Researcher: A leucine near the end of the target's chain lies against both the second and third helices of the starting minibinder. The target is a helix-turn-helix protein from Azoarcus.

Target sequence: MGSIGERLRSERLRLGMSQADFGSLAGVQKQAQLKYEKGERLPGAAYLAAVAGEGVDVLYVLTGRRAVEVAAGEPVIAVELLEACVEAVELEVANLPRQLSLATRARLIAVAYQLSLAEHKVEIELLRPLIKLAI

Starting binder: SNEYLNEIIKSLGPPNRRAMRRIRRIIARYYAGRITREQLKRRIARAYRDYERAERARAARNQ

Predicted structure:
Amino acid sequence: MGSIGERLRSERLRLGMSQADFGSLAGVQKQAQLKYEKGERLPGAAYLAAVAGEGVDVLYVLTGRRAVEVAAGEPVIAVELLEACVEAVELEVANLPRQLSLATRARLIAVAYQLSLAEHKVEIELLRPLIKLAI
Amino acid sequence: SNEYLNEIIKSLGPPNRRAMRRIRRIIARYYAGRITREQLKRRIARAYRDYERAERARAARNQ
Repeated sequence: MGSIGERLRSERLRLGMSQADFGSLAGVQKQAQLKYEKGERLPGAAYLAAVAGEGVDVLYVLTGRRAVEVAAGEPVIAVELLEACVEAVELEVANLPRQLSLATRARLIAVAYQLSLAEHKVEIELLRPLIKLAI
Repeated sequence: SNEYLNEIIKSLGPPNRRAMRRIRRIIARYYAGRITREQLKRRIARAYRDYERAERARAARNQ
């Protein structure tokens, strides 16, 4: 979960923005943005309202809980990461002694994608046990 | 966050429900910041090995 500052940094990185560009969404300088991310300064309501209007998940920043992706409307998909997840799941499923339904494979891909977001890479040692338990 | 992932994992299959509950708990602790990424990987691997051991024991008793 991490601190408010760490989750704020995570949201900036998810949006692909520098500290200077992200800070400008709320009218603050890079140095102020850095202090927010380090936890040396707590963001106020005006700051949070400004960044919320630009796609920051403020509920997640404040609480560590994300909105349900379906309920939030248009999620941003990291397409290259998704492709890596599809490749990894299909490769592992091909090695199994029995076939899995399309629905089960799709769910495994969704799990792989969610678990891979933080590192932006697929880690097979994390994924393989889950696939083997699903059969 | 964890609720979405938890629901998907729950939908993966009934025959491994105990092991899946353990996996969901480990993942929840990771997203709560209580364990590191390396601990996440190690604990999931252990949960799978424990499941395998239990399944072998169950199979032996049913013979």

Modeller: That leucine is Leu133. All structures and binding outcomes here come from computation, with nothing measured. Each design is made from the running best and compared with it. Every residue we name up to position 52 is the binder's, and every one from 59 onward is the target's.

Researcher: What does Gly33 to Leu do?

Modeller: Gly33, in the loop between the second and third helices, has no lasting target contact. Predicted affinity decreases. Leucine finds no partner either, so the cost may lie in the binder's own turn, where glycine permits backbone angles that leucine tolerates poorly.

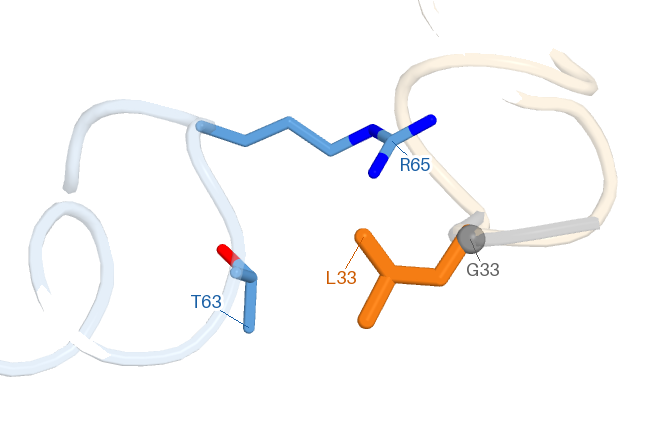
Gly33 to Leu, with the old binder laid onto the new pose, shows the old residue in gray, the new in orange and target Thr63 and Arg65 in blue. The close-ups each come from a single predicted structure, whose polar contacts are dashed; the text counts only contacts that most of the models share.

Researcher: And Tyr30 to Phe, in the second helix?

Modeller: Tyr30 only grazes the target's Ala118. Removing its hydroxyl is computed to be unfavorable. Phe30 makes no stable contact, and Ile44 loses Leu126, although the first helix gains some packing. These changes don't clearly explain the result.

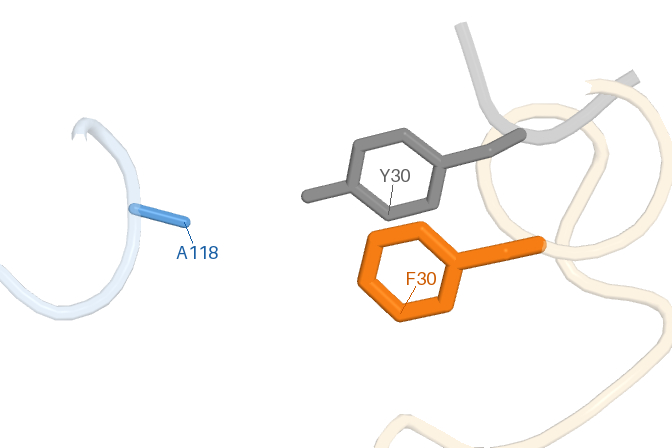
Tyr30 to Phe is shown near target Ala118.

Researcher: What about Leu12 to Phe?

Modeller: Leu12, just past the first helix, rests against the target's Arg107, Leu108 and Ala134. Computed binding is essentially unchanged, and leucine stays. The ring keeps those partners and reaches Val111, but Ile9 loses Val111, so the exchange may simply cancel out.

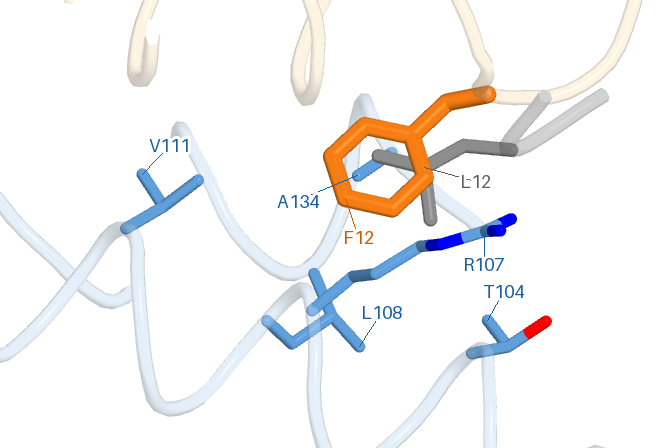
Leu12 to Phe is shown with target Thr104, Arg107, Leu108, Val111 and Ala134.

Researcher: How does Ile9 to Leu fare?

Modeller: Ile9, in the first helix, contacts the target's Val111. The replacement brings a predicted gain and becomes the running best. Leu9 touches the same valine, so no new partner accounts for it. Leucine branches farther from the backbone and generally suits helices better, which may help it sit well.

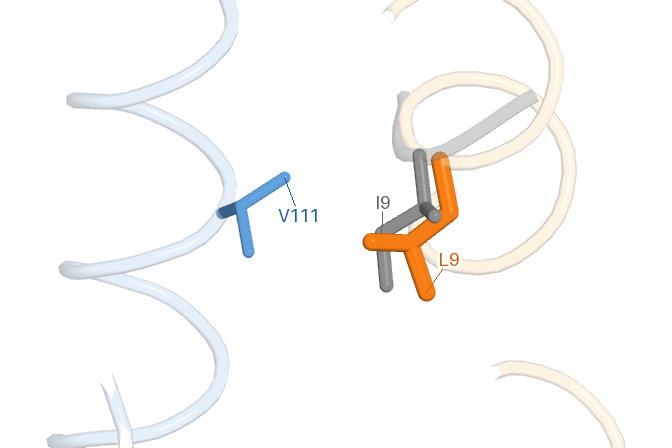
Ile9 to Leu is shown beside target Val111.

Researcher: What happens with Tyr4 to Glu?

Modeller: Tyr4 lies against the target's Gln114 near the start of the first helix. Computed binding goes down. Glu4 hardly reaches Gln114, and neighboring Leu5 loses it too. A flexible, charged side chain probably cannot supply the ring's broad packing surface.

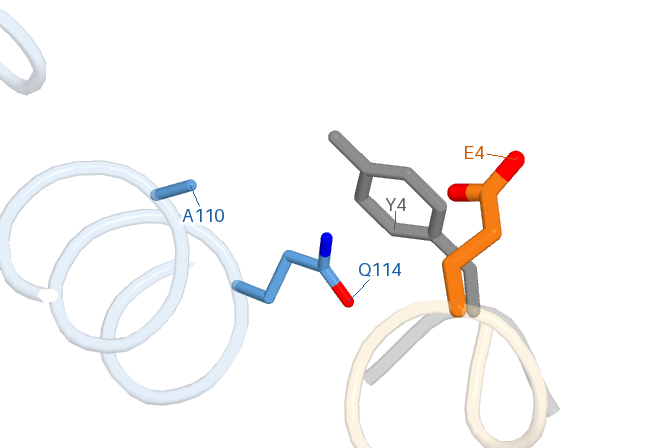
Tyr4 to Glu is shown with target Ala110 and Gln114.

Researcher: And Pro15 to Arg?

Modeller: Pro15, in the loop after the first helix, has no consistent target contact. Predicted affinity increases, and Arg15 joins Leu9 in the running best. It sits near the target's Arg98, a like charge, so attraction between them is no explanation. Nearby, however, Gly13 gains a backbone hydrogen bond with Ala134, Met20 packs against Ala134, and Asn16 hydrogen-bonds to the Leu133 backbone. Removing proline may let the loop settle against the target's tail.

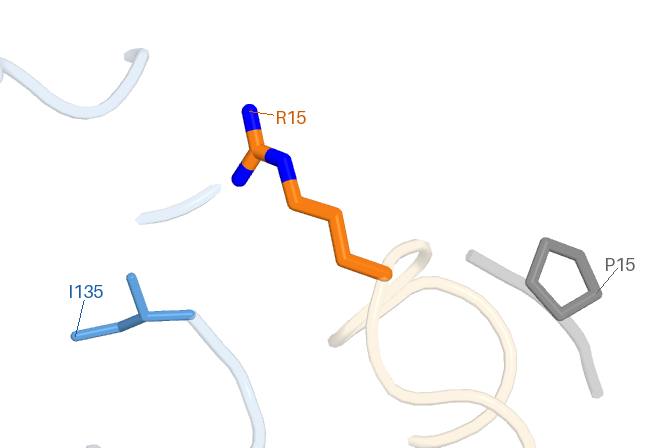
Pro15 to Arg is shown near target Ile135, with the old binder laid onto the new pose.

Researcher: What comes of Leu12 to Met together with Arg37 to Gln?

Modeller: Leu12 touches Arg107, Leu108 and Ala134. Arg37, in the third helix, forms a salt bridge with Glu123, hydrogen-bonds to the Leu115 backbone and leans on Glu119. The pair gives a large predicted loss. Gln37 keeps only Glu119, while Met12, Gly13 and Met20 all lose Ala134. Removing a positive charge beside target glutamates is a plausible cause, but the two effects cannot be separated.

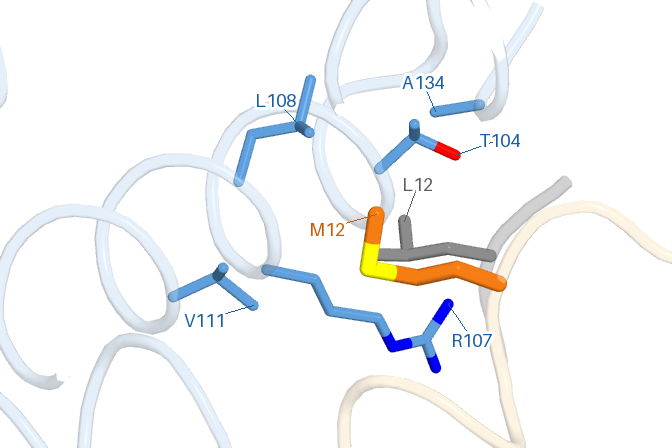
Leu12 to Met is shown with target Thr104, Arg107, Leu108, Val111 and Ala134.

Researcher: How about Glu7 to Trp with Gly13 to Pro?

Modeller: Glu7, in the first helix, has no regular partner, and Gly13 has its backbone bond with Ala134. Computed binding goes up, so both enter the running best. Trp7 lies against the target's Thr63 and Arg65, and Tyr4 gains hydrogen bonds to the backbones of Leu59 and Arg65. Pro13 bonds through its backbone to Ile135 and packs against it, though some nearby contacts with Leu133 and Ala134 disappear. A broader aromatic surface and a stiffer loop could each contribute.

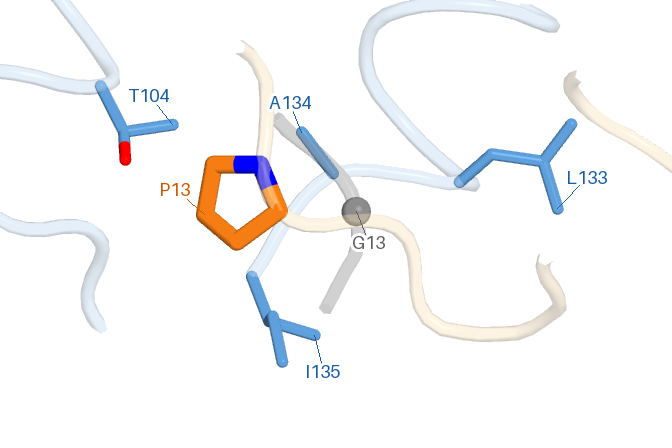
Gly13 to Pro is shown with target Thr104, Leu133, Ala134 and Ile135.

Researcher: Does Ile8 to Val make a difference?

Modeller: Ile8, in the first helix, sits among the target's Thr63, Arg107, Ala110 and Val111. Predicted affinity holds about level, and isoleucine is kept. The shorter valine loses only Ala110, perhaps offset by Tyr4 packing against Thr63 and a backbone hydrogen bond from Ser11 to Arg107.

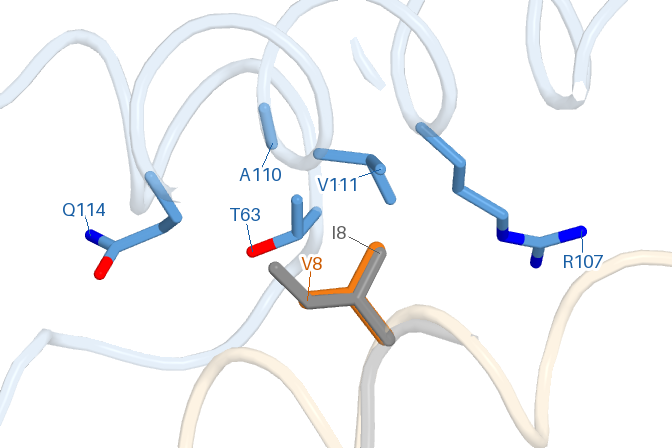
Ile8 to Val is shown with target Thr63, Arg107, Ala110, Val111 and Gln114.

Researcher: What about Leu5 to Arg with Glu52 to Phe?

Modeller: Leu5 nestles against the target's Val111, Gln114 and Leu115, while Glu52, in the third helix, forms a salt bridge with Lys132. Computed binding goes down sharply. Arg5 merely brushes Gln114, Phe52 has no steady partner, and Asn2, Tyr4 and Ser11 lose hydrogen bonds. Either the charge at a greasy patch or the broken salt bridge could be responsible.

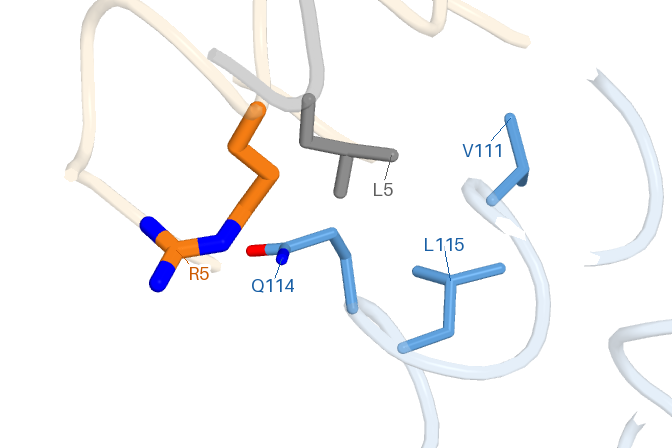
Leu5 to Arg is shown with target Val111, Gln114 and Leu115.

Researcher: And Trp7 to Glu with Tyr48 to Phe?

Modeller: Trp7 covers Thr63 and Arg65, and Tyr48, in the third helix, contacts the target's Pro129, Lys132 and Leu133. This design is computed to be unfavorable. Phe48 retains those partners, whereas Glu7 keeps only Arg65, and Tyr4 loses its bond to that residue's backbone. That suggests the tryptophan is missed, though a role for the tyrosine hydroxyl cannot be excluded.

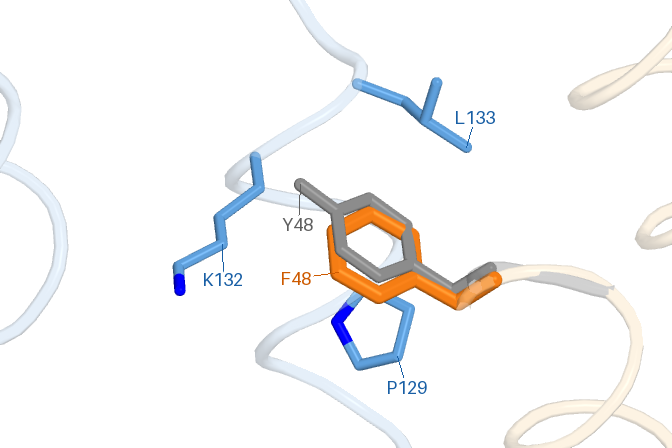
Tyr48 to Phe is shown with target Pro129, Lys132 and Leu133.

Researcher: What does Trp7 to Gln do alongside Ile23 to Tyr?

Modeller: Trp7 again starts on Thr63 and Arg65, and Ile23, in the second helix, touches the target's Leu130. Predicted affinity decreases steeply. The binder shifts, placing Gln7 against Arg107 and pulling Tyr4 off Leu59. Tyr23 hydrogen-bonds to the Pro129 backbone and packs against Pro129, Leu130 and Leu133, so a residue can gain contacts while the design suffers. Its bulk or the missing tryptophan might drive the shift.

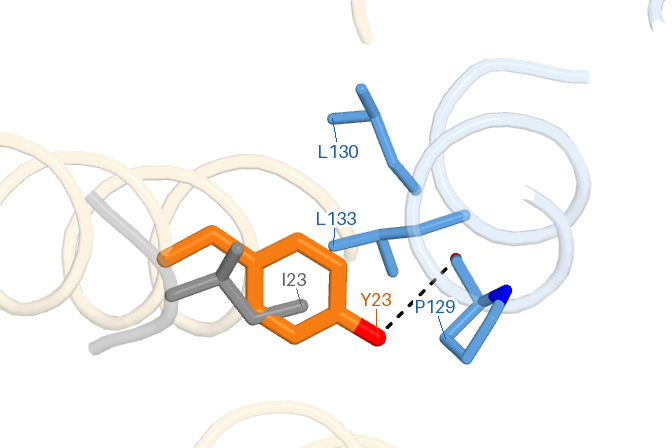
Ile23 to Tyr is shown with target Pro129, Leu130 and Leu133.

Researcher: How does Asn16 to Asp fare?

Modeller: Asn16, in the loop, makes only glancing contact with the target's Leu133 in the running best. The result is a large predicted loss. Asp16 has no lasting contact, the binder moves, and Asn2 and Tyr4 lose hydrogen bonds. Aspartate is charged and lacks asparagine's side-chain hydrogen-bond donor, which may unsettle the loop, but the local contacts alone don't explain so large an effect.

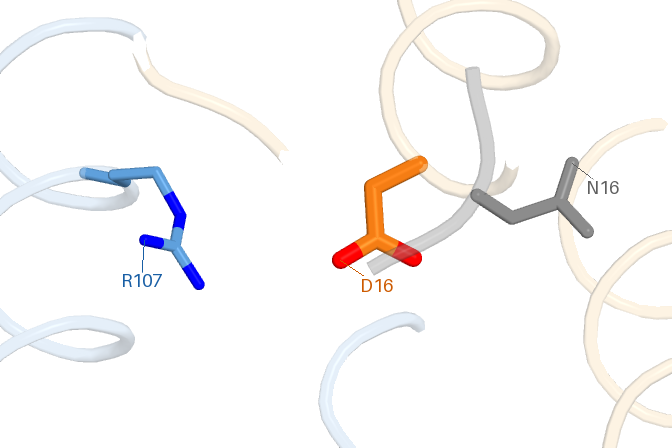
Asn16 to Asp is shown near target Arg107, with the old binder laid onto the new pose.

Researcher: What about Leu9 to Ile with Ile27 to Val?

Modeller: Leu9 contacts Val111, and Ile27, in the second helix, lightly touches the target's Leu115 and Leu130. Computed binding goes down. In a shifted arrangement, Val27 packs against Leu115, Ile9 loses Val111 and Tyr4 leaves Leu59. This fits the earlier preference for leucine at position 9, although the valine may share the cost.

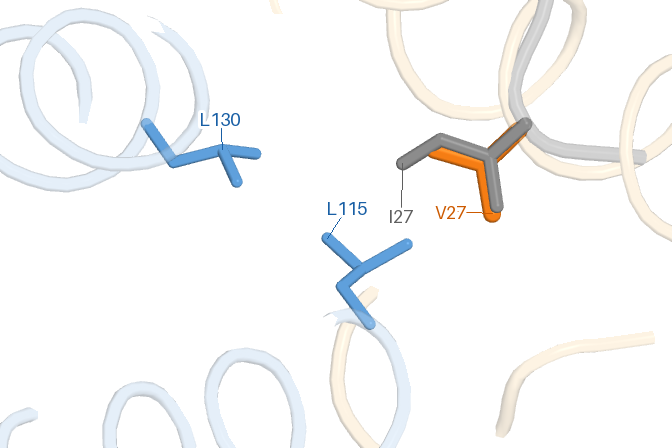
Ile27 to Val is shown with target Leu115 and Leu130.

Researcher: And Tyr31 to Asn?

Modeller: Tyr31 reaches from the second helix to hydrogen-bond with the backbone of the target's Gln114. The replacement is computed to be strongly unfavorable. Asn31 makes no stable contact, and the first helix changes partners, with Tyr4 losing Leu59. Asparagine can form hydrogen bonds but is probably too short to make this one.

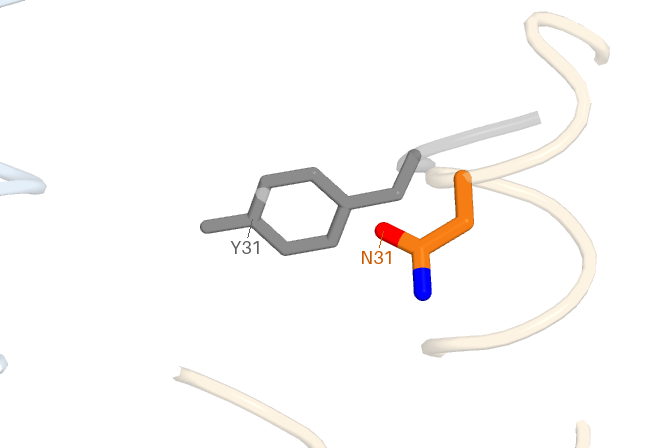
Tyr31 to Asn is shown with the old binder laid onto the new pose and no target residue close enough to draw.

Researcher: What happens with Pro13 to Phe?

Modeller: Pro13 holds the target's Ile135 through packing and a backbone hydrogen bond. Predicted affinity decreases. Phe13 only skims Ala134, and Arg15 loses its packing against Arg98 and Leu133. Proline's constraint on the backbone appears more useful here than a larger hydrophobic surface.

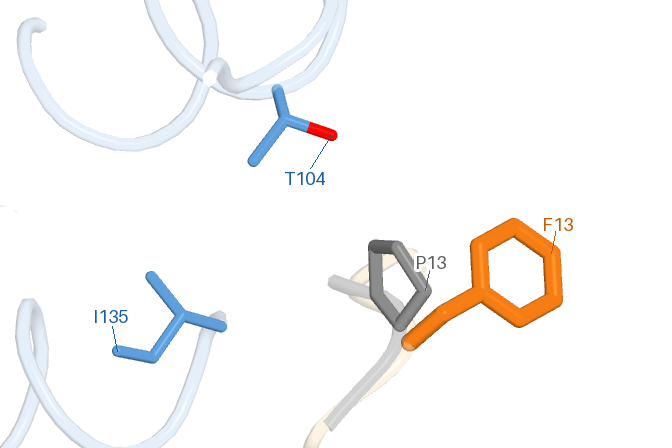
Pro13 to Phe is shown with target Thr104 and Ile135.

Researcher: How about Tyr4 to Ser?

Modeller: Tyr4 now packs against the target's Leu59, Arg65, Arg66, Ala67 and Gln114, and hydrogen-bonds to Thr63 and the backbones of Leu59 and Arg65. Computed binding goes down a long way. Ser4 retains just a faint touch on Gln114, and Asn2 and Leu5 lose that glutamine. Serine has a hydroxyl but, like glutamate earlier, lacks the ring that seems to fill this space.

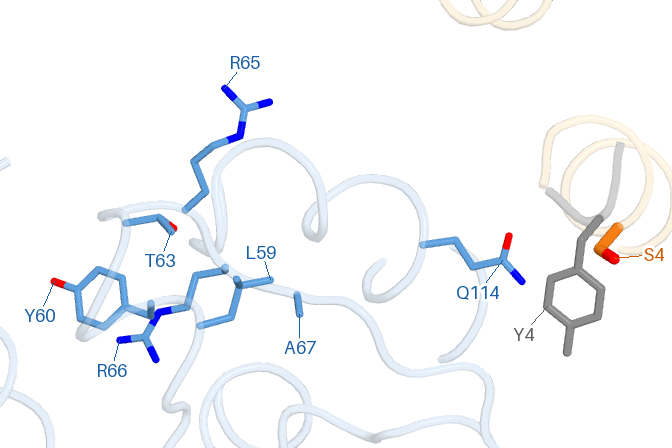
Tyr4 to Ser is shown with target Leu59, Tyr60, Thr63, Arg65, Arg66, Ala67 and Gln114.

Researcher: And Leu5 to Lys?

Modeller: Leu5 sits against Val111, Gln114 and Leu115. A large predicted loss follows. Lys5 keeps Gln114 but loses both hydrophobic partners, and contacts made by Asn2, Tyr4 and Ile8 slip. This nonpolar patch probably rejects a charge, which suggests that Arg5 also hurt the earlier paired design.

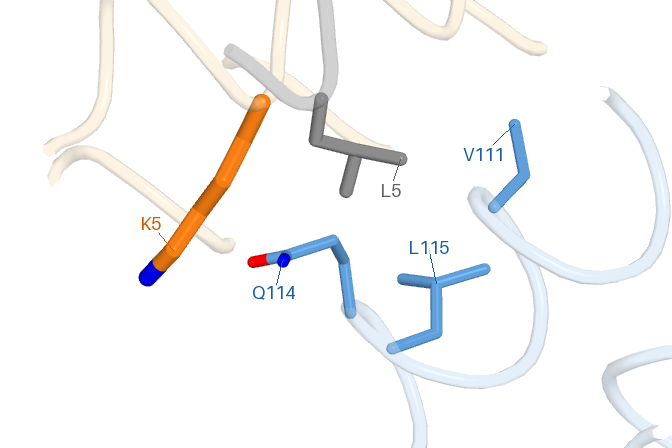
Leu5 to Lys is shown with target Val111, Gln114 and Leu115.

Researcher: Which design is best overall?

Modeller: The one combining Glu7 to Trp, Ile9 to Leu, Gly13 to Pro and Pro15 to Arg. Its predicted affinity is far above the start's, and its interface is modelled with confidence.

Final binder: SNEYLNWILKSLPPRNRRAMRRIRRIIARYYAGRITREQLKRRIARAYRDYERAERARAARNQ

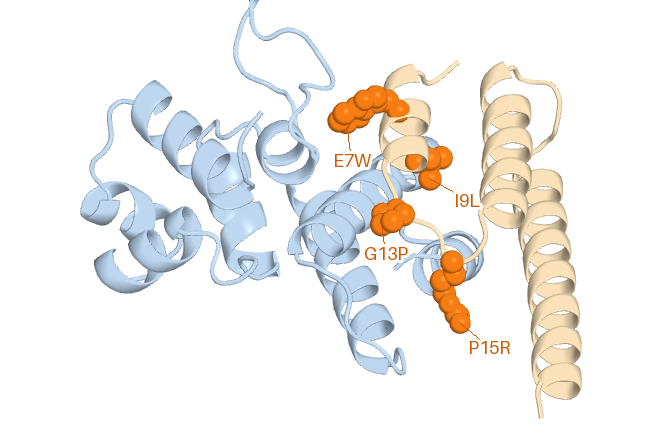
The whole final complex shows the target in pale blue, the binder in pale orange and the side chains that differ from the start as orange spheres.

Researcher: So what does this target want from a binder?

Modeller: The predictions favor a first helix with tyrosine at 4, probably tryptophan at 7 beside the target's Thr63 and Arg65, and leucines at 5 and 9 against Val111. Position 8 accepts isoleucine or valine, and 12 accepts leucine or phenylalanine. Along the target's tail they favor Pro13, Arg15 and Asn16, and at the Gln114 backbone, the long reach of Tyr31.

The modelled third helix pairs Arg37 and Lys41 with the target's Glu123 and Glu125, and Glu52 with Lys132, while Leu40, Ile44, Tyr48 and Tyr51 cover Leu126, Pro129 and Leu133. None of those binder residues is replaced alone, so their individual worth is less certain.

The predictions argue against positive charge at 5, serine or glutamate at 4, aspartate at 16 and a short side chain at 31. They also favor keeping Tyr30 and Gly33, even though these make little or no contact with the target.